Tuning an antibody against E. coli YhhH

The starting design is an antibody Fv, a pair of heavy-chain and light-chain variable domains, modelled against YhhH, an uncharacterized protein from Escherichia coli. Every structure and change in binding described here is computed rather than measured.

Target: MSAEFMVICKKILFRNCVIVSLFVFTYNTWAQCNNNIKIMRKYESEGKYTVRNLVKNKAIALELAEIYVKNRYGQDAAEEEKPYEITELTTSWVVEGTIHSDQIAGGVFIIEIGKNDGRILNFGHGK

Starting design: VH: QVQLVQSGAEVKKPGASVKVSCKASGYLSVYDVINWMRQAPGQGLEWMGWINVLRRKPTYADKFQGRVTFTLDTSISTAYMELSRLRSDDTAVYYCARDPMRYGTEDDEAIWGQGTLVTVSS VL: DVVMTQSPLSLPVTLGQPASISCRSSQSLVEKYGRNLLHWYLQKPGQSPQLLIYEASNRASGVPDRFSGSGSGTDFTLKISRVEAEDVGVYYCMQARKIPLTFGQGTKLEIK

Residues are numbered sequentially along each chain, not by an antibody scheme. The heavy chain rests on the target's strands: its Y31 hydrogen-bonds to target E112, its L54 lies against T87, V94 and E96, and its R55 forms salt bridges with E85 and E96. Light-chain K32 pairs with the target's helical E80 and E81, while CDR-L3 makes backbone hydrogen bonds to the target loop at Q103 and A105. Each step modifies the working design, meaning the best so far.

1. What does heavy-chain L54→D + light-chain R35→Y + light-chain N58→I do? L54 covers target T87, V94 and E96, R35 hydrogen-bonds to target H125, and N58 has no stable contact. Result: The variant ranks lower, and the starting design stays. Y35 keeps contact with H125 without the hydrogen bond. D54 gives up leucine's packing and sits near the negative E96, which loses its salt bridge to heavy-chain R55. Repulsion plausibly contributes, though the substitutions are not separated.

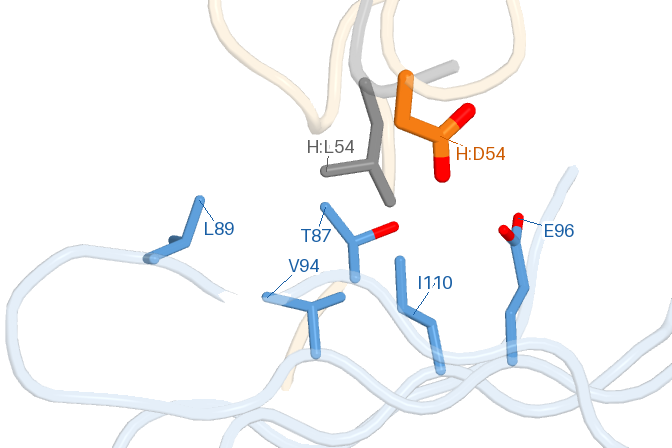
Heavy-chain L54→D is shown with the old side chain gray, the new one orange, and target T87, V94 and E96 blue. The close-ups each come from a single predicted structure, whose polar contacts are dashed; the text goes by what most predictions agree on, which may be fewer bonds.

2. How does heavy-chain T105→S + light-chain E31→D + light-chain I99→L fare? T105 grazes target N122 and E31 grazes G107, while I99 lies against I104 and A105 and bonds to the Q103 backbone. Result: It ranks about level and is set aside. S105 still brushes N122, D31 has no lasting contact, and L99 adds packing against Q103. These conservative swaps probably leave the chemistry much as it was.

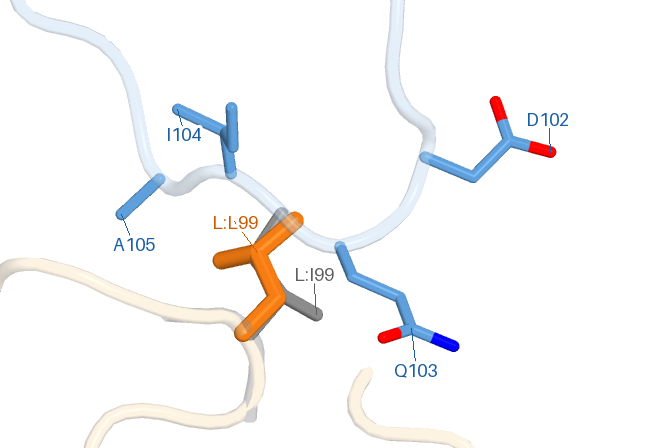
Light-chain I99→L appears with target Q103, I104 and A105.

3. What about light-chain R35→V + K98→Y + I99→F? R35 bonds to target H125, K98 rests on I104, and I99 lies along the same target loop. Result: The trio comes out ahead in the prediction and enters the working design. V35 only skims H125, Y98 covers I104, and F99 spans Q103 to A105 with its backbone bond intact. Heavy-chain D99 also gains a salt bridge to target K127. The rings may cover the loop better, but no single substitution can take the credit.

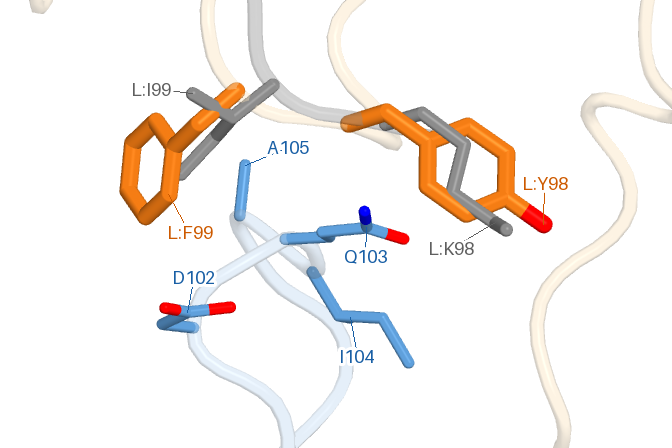
Light-chain K98→Y + I99→F is drawn with target D102 through A105.

4. What follows from light-chain E55→Q + L101→M? E55 has no regular partner, and L101 just reaches target A105. Result: The ranking hardly moves, and neither is kept. M101 settles against A105 as heavy-chain W50 leaves it, so one contact may simply replace another.

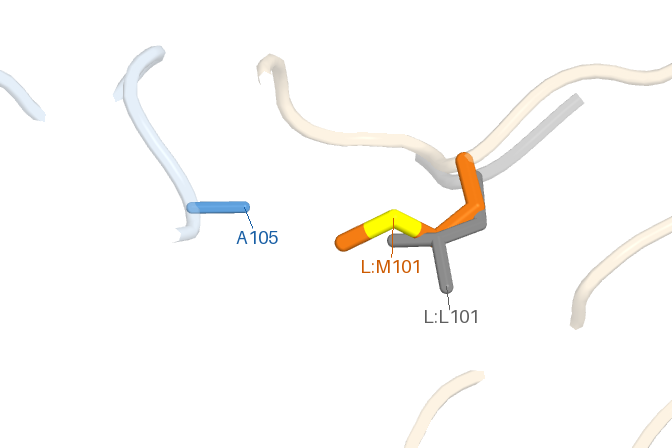
Light-chain L101→M is shown with target A105.

5. Where does light-chain E31→N + V35→N + R97→F land? E31 and V35 lightly touch target G107 and H125, respectively, and R97 shares a backbone hydrogen bond with A105. Result: The combination is expected to hurt and is dropped. N31 meets G107, N35 bonds to H125, and F97 adds contact with I104. However, heavy-chain D99 loses its salt bridge to target K127, which may outweigh those gains.

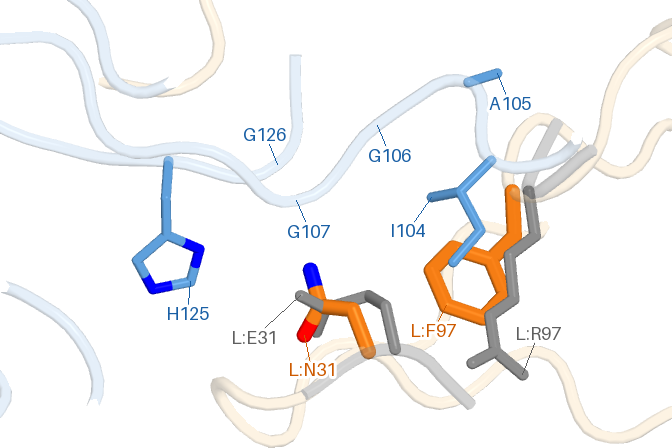
Light-chain R97→F + E31→N appears with target I104, A105, G107 and H125.

6. What happens with heavy-chain Y31→F alone? This CDR-H1 tyrosine contacts target I110, E112 and N122, hydrogen-bonding to E112. Result: It ranks slightly lower, so tyrosine stays. F31 keeps those neighbours and adds V94, but has no hydroxyl to offer E112, the likely source of the small cost.

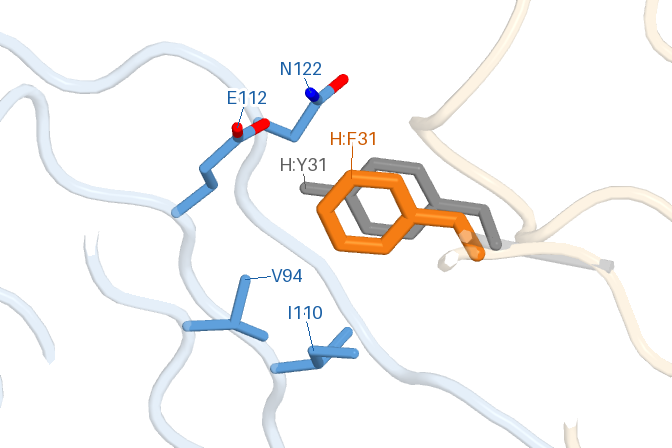
Heavy-chain Y31→F is drawn among target V94, I110, E112 and N122.

7. How does heavy-chain R102→Y + light-chain A96→I + light-chain F99→L compare? R102 bonds to target N122 and touches G124, A96 skims A105 and G106, and F99 covers Q103 to A105. Result: The prediction is roughly a tie, leaving the working design unchanged. Y102 keeps the N122 bond and reaches I110, I96 meets K127, and L99 stops packing against Q103. Gains and losses may cancel.

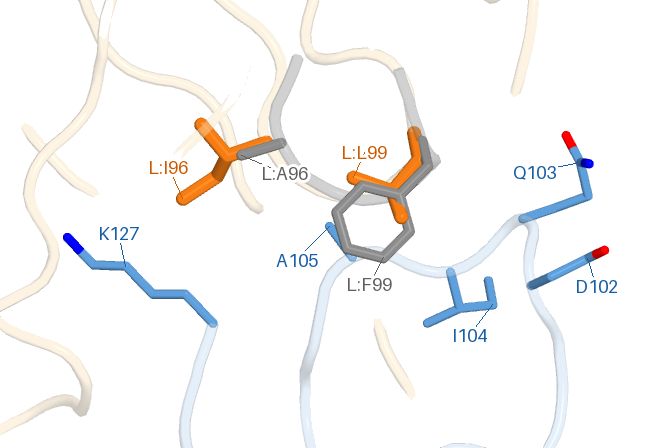
Light-chain F99→L + A96→I is shown with target Q103, I104, A105 and K127.

8. What does heavy-chain P100→L change? This CDR-H3 proline makes only glancing contact with target K127. Result: Leucine is expected neither to help nor to hurt, and is not kept. It also just grazes K127, so the extra hydrophobic bulk apparently finds little to cover.

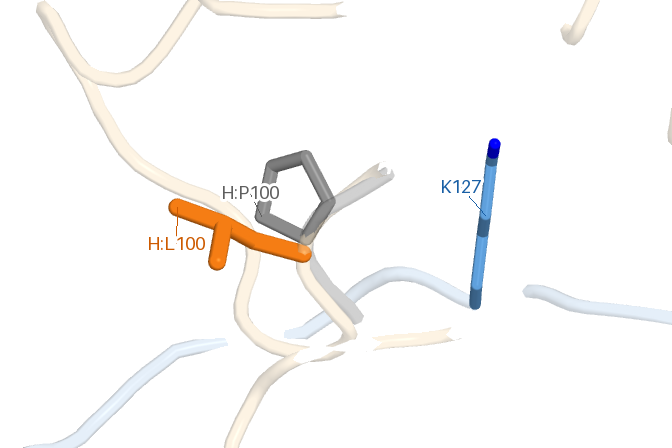
Heavy-chain P100→L appears with target K127.

9. And heavy-chain P100→N? It replaces the same proline at the edge of target K127. Result: Asparagine ranks higher and is carried forward. Its contact with K127 remains marginal, and although heavy-chain R102 now rests against target N122, the contacts do not clearly explain the gain. Since leucine makes no difference, asparagine's polarity or backbone preferences may matter more than the removal of proline.

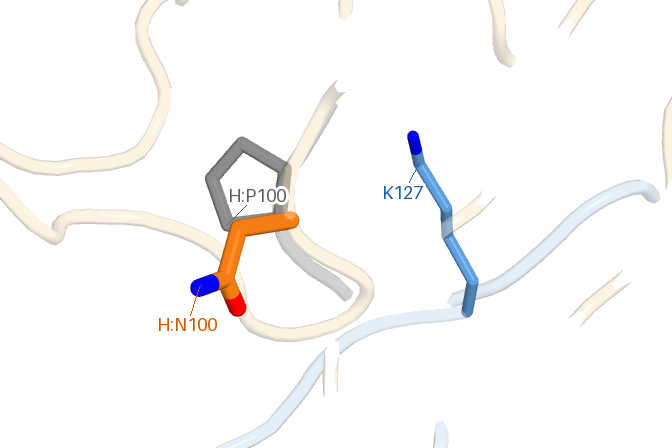
Heavy-chain P100→N is drawn with target K127.

10. What comes of heavy-chain Y31→F + heavy-chain W50→E + light-chain Y33→E? Y31 bonds to target E112, and W50 now leans on K127. Y33 nestles among target Y73, A77, G107, V108 and H125 and bonds to E81. Result: This variant comes out far behind in the prediction and is discarded. The pose shifts, F31 lies against I110 and N122 through G124, and neither glutamate holds a contact. Swapping the well-surrounded Y33 for a negative charge near E81 is a likely cause, though it is not tested alone.

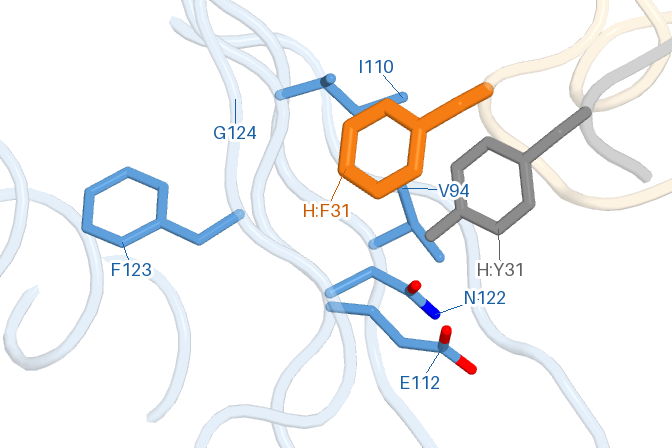
Heavy-chain Y31→F is shown with target I110, E112, N122, F123 and G124.

11. How does heavy-chain V33→D fare? This CDR-H1 valine scarcely reaches target K127. Result: It ranks far lower, and valine stays. D33 forms no stable contact despite the nearby lysine. Heavy-chain W50 loses its contact with K127, and heavy-chain M101 loses both its backbone bond to K127 and its packing on target I110. Valine may support the surrounding loops in a space that tolerates charge poorly.

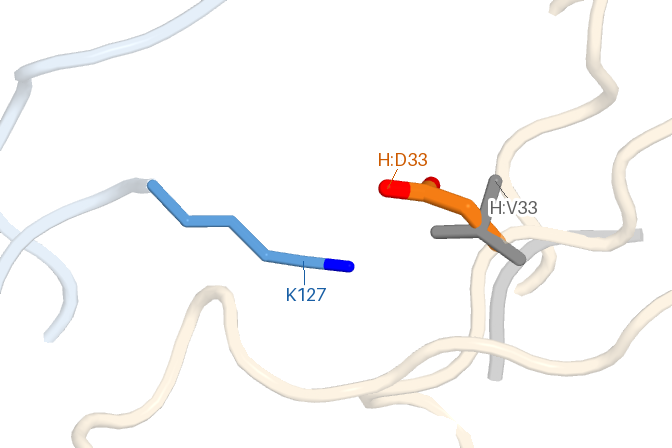
Heavy-chain V33→D appears with target K127.

12. What about heavy-chain N52→K + R102→F? N52 has no consistent target contact, while R102 touches and bonds to target N122. Result: The pair is expected to help and joins the working design. K52 lies against target K127 and bonds to its backbone, as does heavy-chain N100 through a backbone hydrogen bond. F102 spreads across I110, N122, F123 and G124. The added hold on K127, the broader strand coverage or both could be responsible.

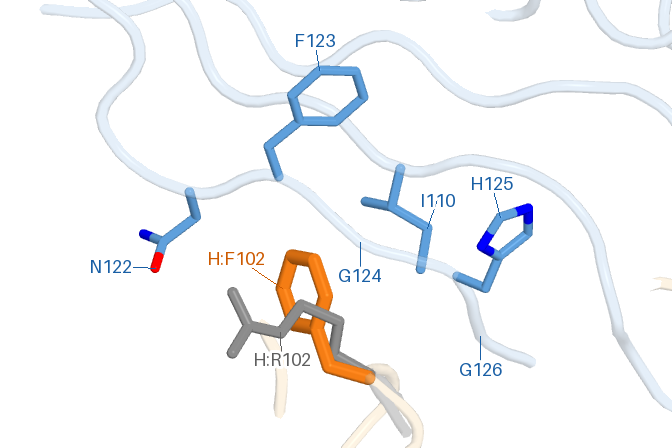
Heavy-chain R102→F is drawn with target I110, N122, F123 and G124.

13. What does heavy-chain W50→Q do? The CDR-H2 tryptophan rests against target K127. Result: The two designs rank about equally, so tryptophan remains. Q50 has no steady partner, and heavy-chain K52 and N100 each lose an interaction with K127. New light-chain contacts with target A77 and H125 may compensate.

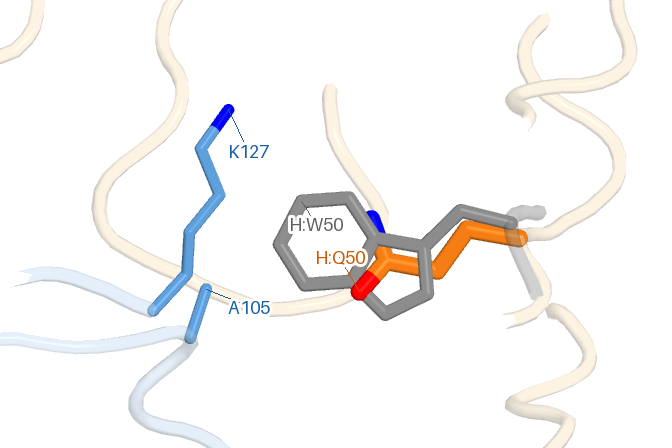
Heavy-chain W50→Q is shown with target A105 and K127.

14. Where does heavy-chain D99→Q + light-chain R97→Y + light-chain F99→N land? D99 forms the salt bridge to target K127, R97 bonds to the A105 backbone, and F99 covers I104 and A105. Result: It comes out about even and is not adopted. Q99 touches K127 while heavy-chain E109 takes over the salt bridge. Y97 meets I104, and N99 bonds to the target's D102 backbone. The replacement bridge and the surviving CDR-L3 backbone bonds probably cushion the change.

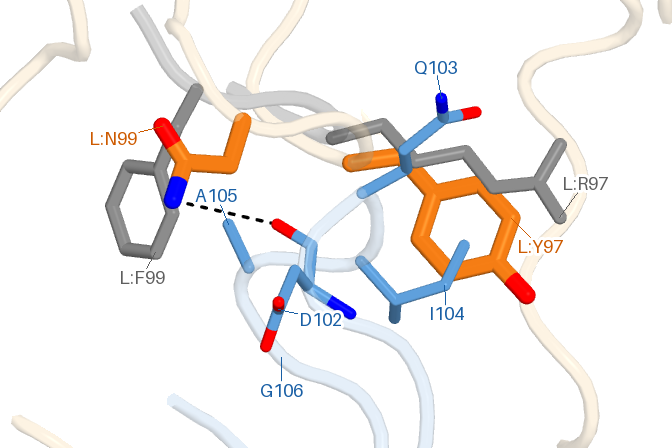
Light-chain F99→N + R97→Y appears with target D102 through G106.

15. How does heavy-chain W50→L compare? Again the ring against target K127 is replaced. Result: The ranking is essentially unchanged, and the working design stands. Like glutamine, leucine makes no lasting target contact, suggesting that the tryptophan's packing is dispensable here.

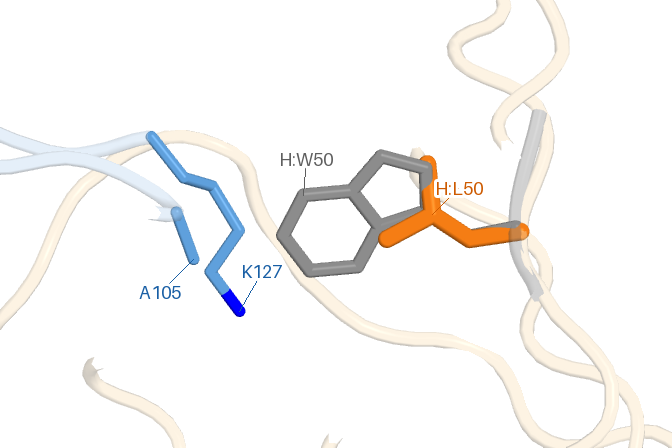
Heavy-chain W50→L is drawn with target A105 and K127.

The best design overall comes from step 12 and ranks far higher than the start, with a confidently predicted interface. It carries heavy-chain N52→K + P100→N + R102→F and light-chain R35→V + K98→Y + I99→F.

Final design: VH: QVQLVQSGAEVKKPGASVKVSCKASGYLSVYDVINWMRQAPGQGLEWMGWIKVLRRKPTYADKFQGRVTFTLDTSISTAYMELSRLRSDDTAVYYCARDNMFYGTEDDEAIWGQGTLVTVSS VL: DVVMTQSPLSLPVTLGQPASISCRSSQSLVEKYGVNLLHWYLQKPGQSPQLLIYEASNRASGVPDRFSGSGSGTDFTLKISRVEAEDVGVYYCMQARYFPLTFGQGTKLEIK

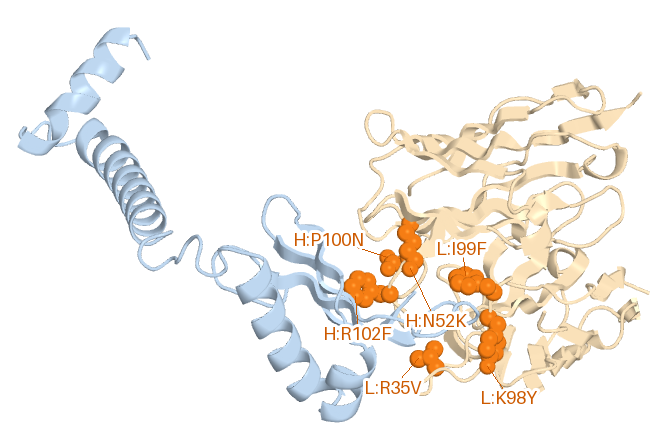
The final complex shows the target in pale blue, the binder in pale orange, and side chains that differ from the start as orange spheres.

So what does YhhH want from a binder? On its strands, the predictions favor aromatic and hydrophobic cover from the heavy chain: L54, F102 and Y31, whose hydroxyl reaches target E112. Around target K127 they favor polar partners, namely heavy-chain K52, N100 and an acidic side chain such as D99. Of the retained substitutions, only P100→N is shown to raise the ranking alone.

On the light chain, the favored design keeps K32 and Y33 against the acidic helix and places Y98 and F99 on the loop around target I104. The backbone bonds to that loop persist with several side chains, so light-chain 99 appears adaptable, and heavy-chain 50 also accepts glutamine or leucine. The predictions argue most clearly against aspartate in place of heavy-chain V33. New acidic residues at heavy-chain 54 and light-chain 33, both near target glutamates, also look worth avoiding, though that evidence comes from combined substitutions.